Scientist: The target is a Micrococcales type I restriction endonuclease subunit M, or possibly one domain of it: MDPKDALRHYLDEQRTSLVGKLDGLDEYAIRRPLTPTGTNLLGLVKHVAWIQLGYFTIVFGRPPGRVAPYEREGGNPDDDMWAQADEPRDAILELHRYSAQQADATLAELPLDTPGVVPWWRPGHQEVTLHRIAVHVIVDTSRHAGQADILRETLDGRVGMKPDDPNIPGRTPQEWAEYCGRIEAAARTAAGLPSV

The starting binder is a nanobody: DVQLVESGGGLVQPGGSLRLSCAASGVIFKIFAMGWFRQAPGKEREFIGAISGSGYSTYYALSEKGRFTISRDNSKNTLYLQMNSLRPEDTAVYYCAAGAGKDLRPVESYFYWGQGTLVTVSS

The two are predicted to dock like this:
Amino acid sequence: MDPKDALRHYLDEQRTSLVGKLDGLDEYAIRRPLTPTGTNLLGLVKHVAWIQLGYFTIVFGRPPGRVAPYEREGGNPDDDMWAQADEPRDAILELHRYSAQQADATLAELPLDTPGVVPWWRPGHQEVTLHRIAVHVIVDTSRHAGQADILRETLDGRVGMKPDDPNIPGRTPQEWAEYCGRIEAAARTAAGLPSV
Amino acid sequence: DVQLVESGGGLVQPGGSLRLSCAASGVIFKIFAMGWFRQAPGKEREFIGAISGSGYSTYYALSEKGRFTISRDNSKNTLYLQMNSLRPEDTAVYYCAAGAGKDLRPVESYFYWGQGTLVTVSS
Repeated sequence: MDPKDALRHYLDEQRTSLVGKLDGLDEYAIRRPLTPTGTNLLGLVKHVAWIQLGYFTIVFGRPPGRVAPYEREGGNPDDDMWAQADEPRDAILELHRYSAQQADATLAELPLDTPGVVPWWRPGHQEVTLHRIAVHVIVDTSRHAGQADILRETLDGRVGMKPDDPNIPGRTPQEWAEYCGRIEAAARTAAGLPSV
Repeated sequence: DVQLVESGGGLVQPGGSLRLSCAASGVIFKIFAMGWFRQAPGKEREFIGAISGSGYSTYYALSEKGRFTISRDNSKNTLYLQMNSLRPEDTAVYYCAAGAGKDLRPVESYFYWGQGTLVTVSS
């Protein structure tokens, strides 16, 4: 497999996993904070779109074509992490598709050793290659897809990187409860805590 | 390897106007965000306003909205601060800075700083 094809394959796989975590959920479920720090599913998709866009455009001297929400007058630093009440789901999905198209264009059109500059990294560490940026964004997208996996599970019990994920055992709810009971017992024993 | 040089400071009467310039060299001007700060004697460096790294958004500290205008001339790699309706409390050393990040208000987002230019507002 050509190195660019491999990088694009993993990036696209992680994009698909992340965006797919919205499937079948209503507007409240995708937008509400699911952790005390405000992490939410639609916000993860929005955030990855801006990350992908910045790294594959600005870093290589290409215009991003869009203005980030934290760059707008009156914007706050975390405004890429959640959707305003008047931001439609479809607009954020379109933004993500746009950012993916721009990233794919950069990856296709430039050699992997093309130099770039990441202005938001520390001085002395800002010079990069396209190869390094592709890996960086795969890692970032994968971390956020993993966050979305856990959030989705807390909402409706759905698990796995994709539908019918073969790495997820087929268990009834009772079998899951028994499995969790074994984990709990082992954790208490290891910590010197009483049995339940 | 970024050099920023402010100019245009001086003595001005209350209610007057002044235009500061910041010449940039050695920097990819369009990639870094650019900001203006000021520091009065004995005080912390205070954010005035910035132009984003994309080059198309500006924003200001709430207290300065309407009086100060930031602009840029990409052909000259120069950032400007137009200051109107000046008050004695605007007396400070004014700094130009280059940096990046989601939040352009804190000094920690800026990696390169000019030497400063003094503005004195006095009767």

What is the site like?

Colleague: It includes the target's helical I58, Y70 and E71, strand residue V117, and loop stretches G61 to V67 and P119 to Q126. Numbering runs sequentially along each chain, without an antibody scheme. All structures and binding effects here are computed rather than measured. The starting design, our first incumbent, has no reliably predicted placement on the target.

Scientist: Is S57->H, in the binder's CDR2, tolerated without loss of affinity?

Colleague: No, predicted affinity falls. Neither version is placed with confidence, so contacts cannot explain the loss. S57 stays.

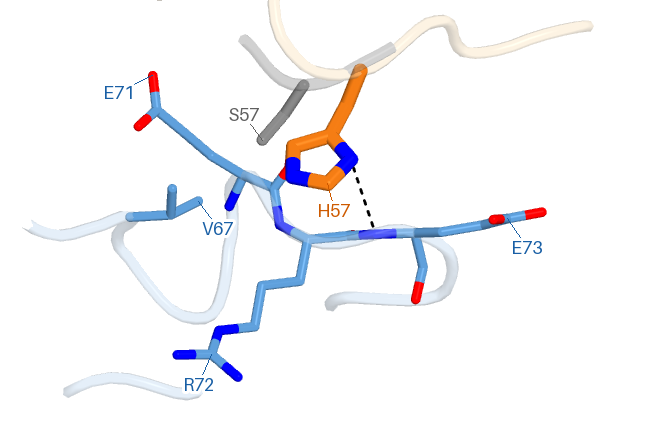
S57->H with target V67, E71, R72 and E73, showing the old side chain in gray, the new in orange and target residues in blue. Throughout, dashed lines are the polar contacts of just the one model drawn; the text counts only contacts that most of the models share.

Scientist: What is the net effect of G53->L, also in CDR2?

Colleague: A net gain in predicted binding, making this the incumbent. A defined pose appears, with L53 against target P119 and W120 and its backbone hydrogen-bonded to target E71. Leucine probably helps by supplying a side chain to pack and restraining a flexible loop.

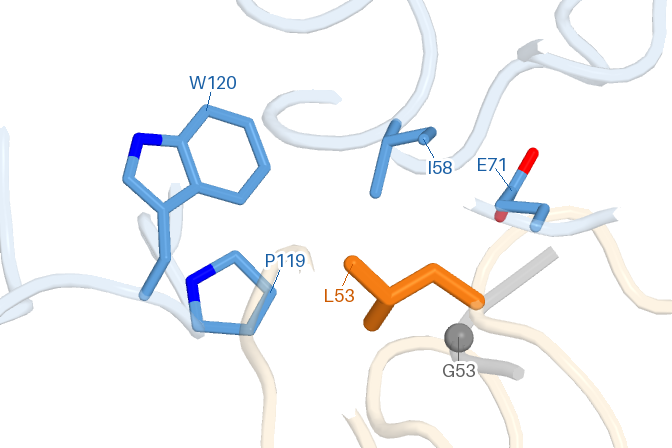
G53->L with target I58, E71, P119 and W120.

Scientist: Should Y112->N in CDR3 be avoided?

Colleague: Yes, modelled binding drops sharply, and the pose becomes uncertain. The tyrosine only grazes target Q126, too little to explain that. It may support CDR3's shape, and it stays.

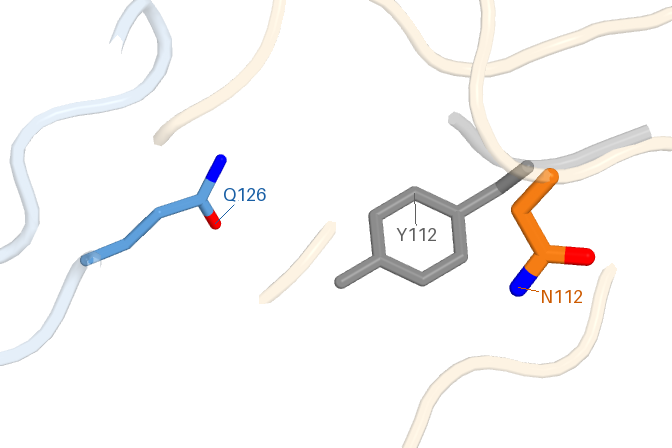
Y112->N with target Q126.

Scientist: Give a verdict on L53->I/Y56->S in CDR2: tighter, looser or the same?

Colleague: Much looser in the prediction, with no dependable pose. In the incumbent, which stands, L53 meets target E71, P119 and W120, while Y56 lies against target G65 and V67. Isoleucine branches nearer the backbone and serine lacks the ring; either could be responsible.

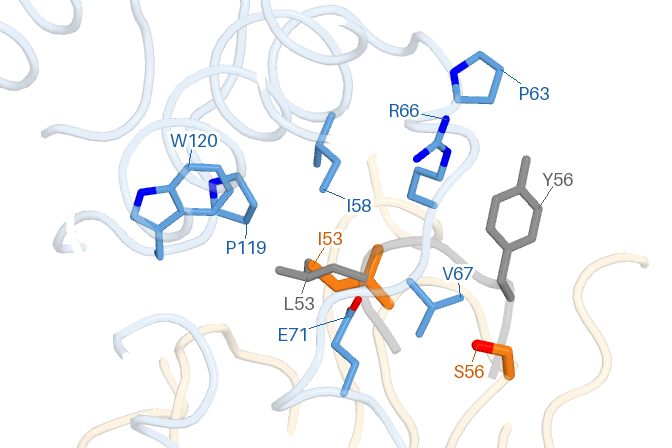
L53->I/Y56->S with target residues including V67, E71, P119 and W120.

Scientist: Does I31->W/S52->K reduce binding?

Colleague: Yes, computed binding falls steeply, so neither is kept. CDR1's I31 rests on target V117, and CDR2's S52 on target E71. The variant has no clear placement, perhaps because one or both larger side chains crowd the interface.

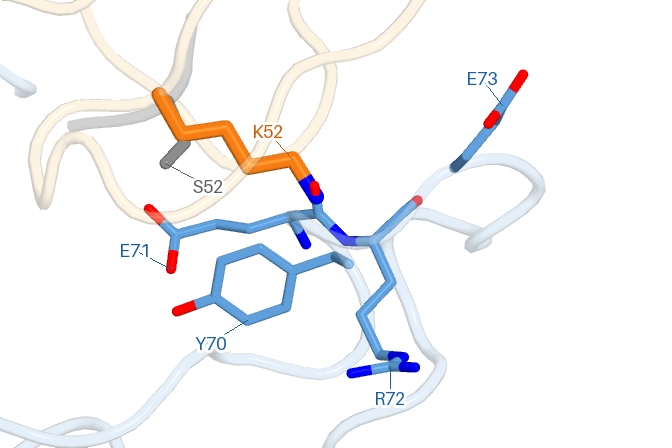
S52->K with target Y70, E71, R72 and E73, the variant overlaid on the earlier design's pose.

Scientist: Is F32->W/S54->D tolerated?

Colleague: No, much of the predicted affinity goes, along with a reliable pose. The incumbent keeps CDR1's F32 against target P119 and a backbone hydrogen bond from CDR2's S54 to target E71. Aspartate might repel that glutamate, but this pair doesn't separate the replacements.

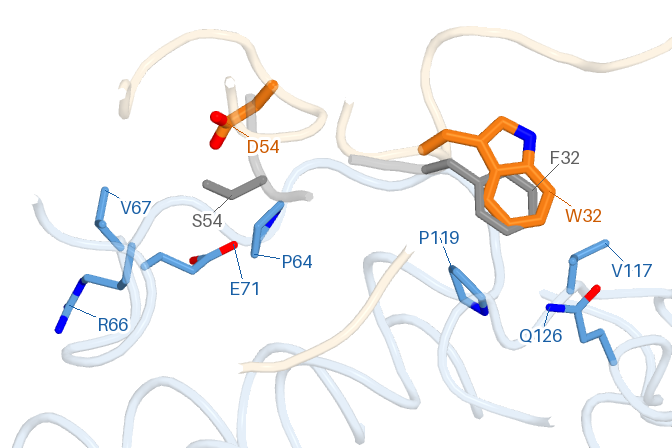
F32->W/S54->D with target residues including E71 and P119, the variant overlaid on the earlier design's pose.

Scientist: What is the net effect of S54->F?

Colleague: A gain in modelled binding, and a new incumbent. F54 trades serine's backbone bond to target E71 for packing along target R62, P63 and P64. Binder K30 now reaches target G61, and binder I31 adds target I58 and P119. Meanwhile binder S52 and L53 lose their links to target E71, and L53 leaves target P119. Aromatic rings pair well with prolines, which plausibly outweighs those losses.

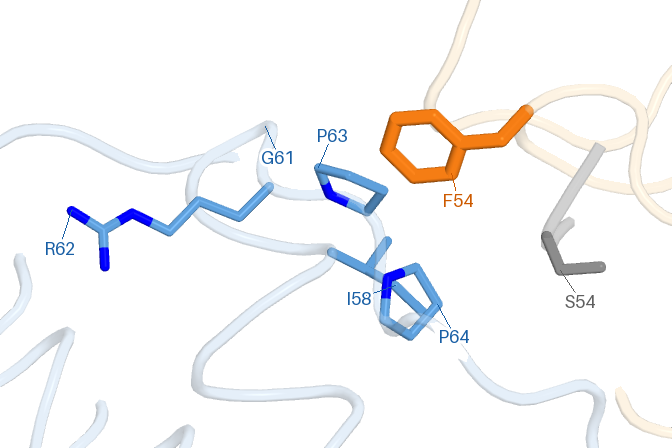
S54->F with target I58 and G61 to P64, the old binder overlaid on the new pose.

Scientist: Should I28->V/I31->V in CDR1 be avoided?

Colleague: Yes, expected binding drops heavily, so both isoleucines stay. Position 28 loses its faint touch on target V117, while V31 keeps target V117 and P119 but misses I58. Binder L53 and Y112 also come off target P64 and P123, respectively. The shorter reach at 31 is a likely cause, though it isn't isolated.

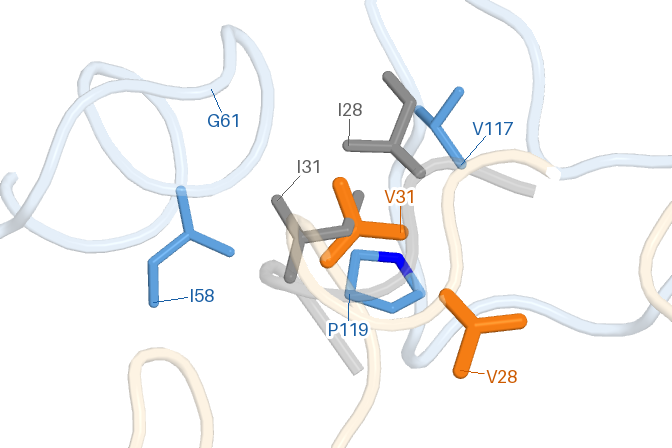
I28->V/I31->V with target I58, G61, V117 and P119.

Scientist: Tighter, looser or the same for K30->Q/Y59->F?

Colleague: About the same, by prediction, so the incumbent stays. In CDR1, Q30 only brushes target G61, where lysine packs. In CDR2, F59 meets target E71 and R72, whereas tyrosine has no lasting contact. The effects may cancel, or both may be small.

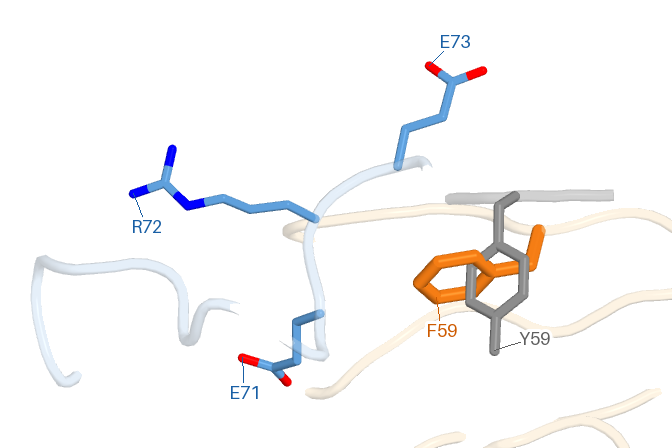
Y59->F with target E71, R72 and E73.

Scientist: Does F32->W/L53->Q reduce binding?

Colleague: No, predicted binding increases, and both are carried forward. W32 sits on target P119 as phenylalanine does, and Q53 keeps target I58 but gives up P64. Elsewhere, binder F54 adds target I58, and binder K65 forms a salt bridge with target E73. The benefit may come from the interface settling differently.

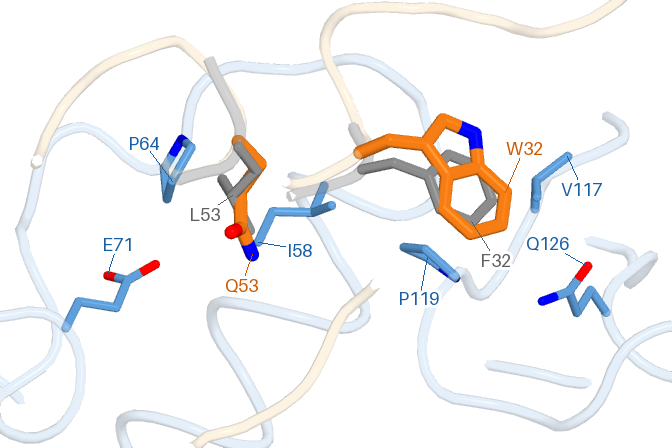
F32->W/L53->Q with target residues including I58, P64 and P119.

Scientist: Is I31->Y/F54->S tolerated without loss of affinity?

Colleague: No, computed affinity collapses, and the incumbent stands. Its I31 touches target I58, V117 and P119, and its F54 covers target I58 and G61 to P64. The variant, with no trustworthy pose, enlarges one hydrophobic side chain and strips down the other. Either might be enough.

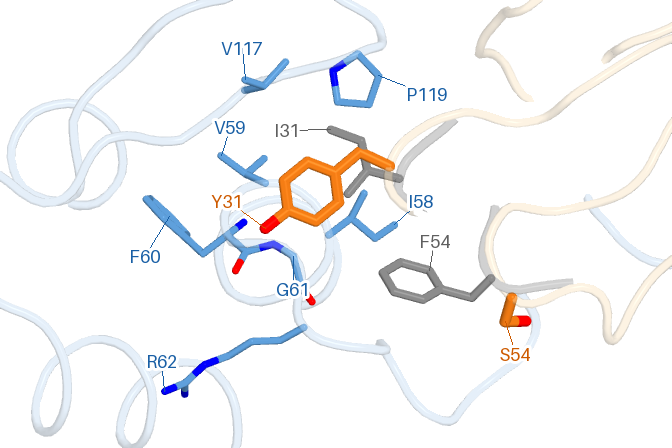
I31->Y/F54->S with target residues including I58, G61, V117 and P119, the variant overlaid on the earlier design's pose.

Scientist: What is the net effect of Q53->L?

Colleague: A net loss in predicted binding, so Q53 stays. This isolates glutamine as preferable to leucine when the binder carries W32. Both lie against target I58, so the contacts don't explain the preference.

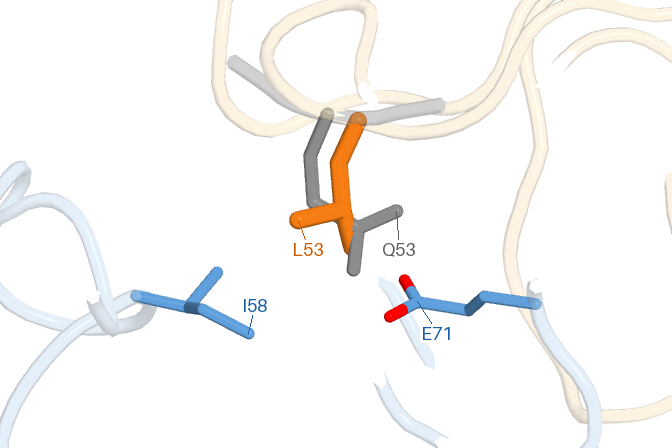
Q53->L with target I58 and E71.

Scientist: Should F111->N in CDR3 be avoided?

Colleague: Not necessarily; it is modelled as roughly neutral, and the incumbent is unchanged. Asparagine touches target P123 just as phenylalanine does. Binder Y112 loses its packing on target P123 and its hydrogen bond to target Q126, suggesting those contacts contribute little here.

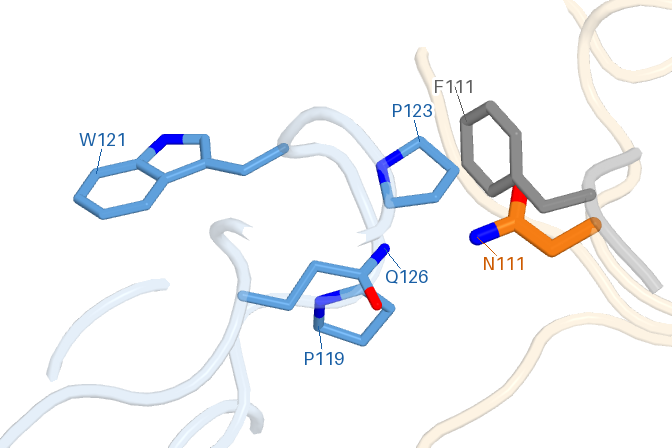
F111->N with target P119, W121, P123 and Q126.

Scientist: What is the verdict on F54->S alone?

Colleague: Far looser predicted binding, with no settled pose, so F54 stays. Small, polar serine presumably cannot cover target I58 and G61 to P64 as the ring does. This replacement is damaging even without a change at binder position 31.

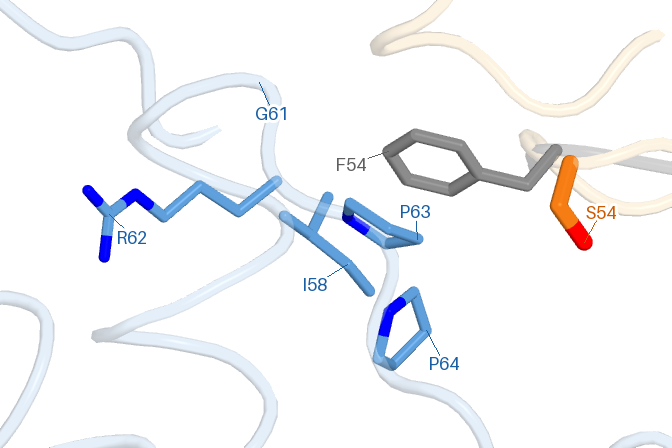
F54->S with target I58, G61, R62, P63 and P64.

Scientist: Does K30->R/F111->W reduce binding?

Colleague: No, computed binding increases, and this becomes the incumbent. R30, like the lysine, rests against target G61 and hydrogen-bonds to its backbone. Where F111 meets only target P123, W111 spreads over target W121, R122 and P123 and hydrogen-bonds to the backbone of target P119 and W121. Tryptophan's larger ring and hydrogen-bond donor make it the likelier contributor, but neither replacement is tested alone.

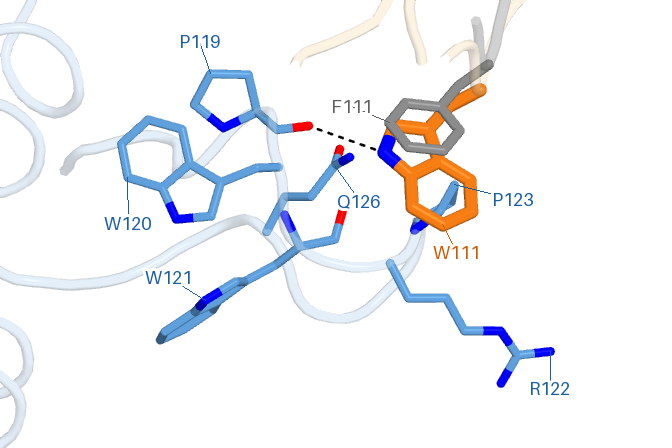
F111->W with target P119 to P123 and Q126.

Scientist: Is I31->Y tolerated on its own?

Colleague: No, predicted affinity falls a long way, and the placement becomes unreliable. Isoleucine, which stays, fits among target I58, V117 and P119. Tyrosine's long, flat side chain and polar tip probably don't suit that nonpolar space.

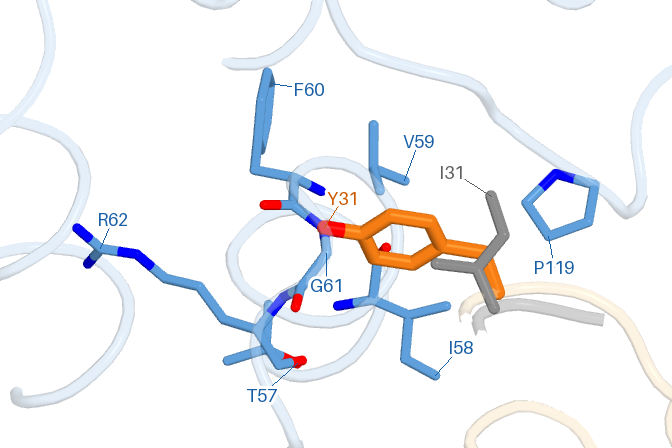
I31->Y with target T57 to R62 and P119, the variant overlaid on the earlier design's pose.

Scientist: What is the net effect of F54->S with R30 and W111 in the binder?

Colleague: A large loss in modelled binding, again without a credible pose, so F54 is retained. The added CDR3 contacts apparently cannot make up for removing the ring from target I58 and G61 to P64.

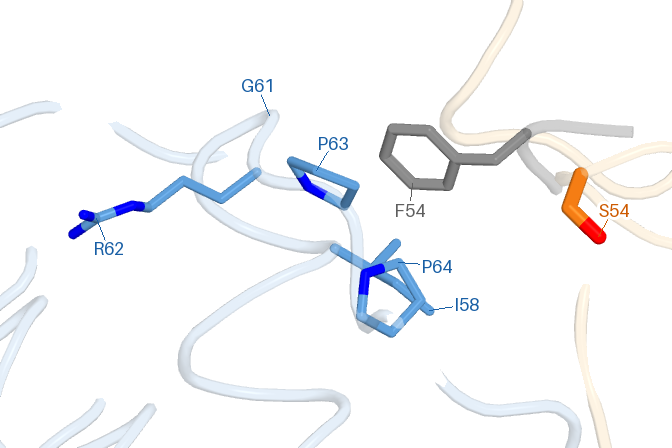
F54->S with target I58 and G61 to P64.

Scientist: Which design comes out best overall?

Colleague: The one carrying K30->R/F32->W/G53->Q/S54->F/F111->W, which has a confidently modelled interface and is predicted to bind far better than the start: DVQLVESGGGLVQPGGSLRLSCAASGVIFRIWAMGWFRQAPGKEREFIGAISQFGYSTYYALSEKGRFTISRDNSKNTLYLQMNSLRPEDTAVYYCAAGAGKDLRPVESYWYWGQGTLVTVSS

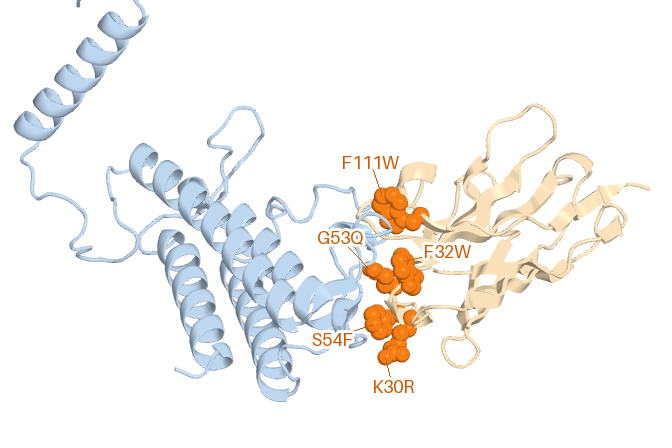
The whole final complex, with the target pale blue, the binder pale orange and side chains that differ from the start as orange spheres.

Scientist: What does this target want from a binder?

Colleague: The predictions favor well-fitted hydrophobic side chains against its prolines and I58. The clearest cases are binder F54, an aromatic ring across target I58 and G61 to P64, and binder I31, a medium aliphatic side chain among target I58, V117 and P119. Glutamine is preferred to leucine at binder position 53. Binder W111 along target W121 to P123, R30 at target G61 and W32 on target P119 belong to favored pairs, with their individual shares unresolved.

Around these, binder Y56 lies on target P64 and V67, binder S57 hydrogen-bonds to the backbone of target E71, and binder K102 forms a salt bridge with target D80, though no variant probes that bridge.

In the binder, the predictions argue against serine at 54, tyrosine at 31, asparagine at 112 and, in the starting design at least, histidine at 57. Tryptophan or valine at 31, aspartate at 54 and serine at 56 are also suspect, but on the evidence of paired replacements only.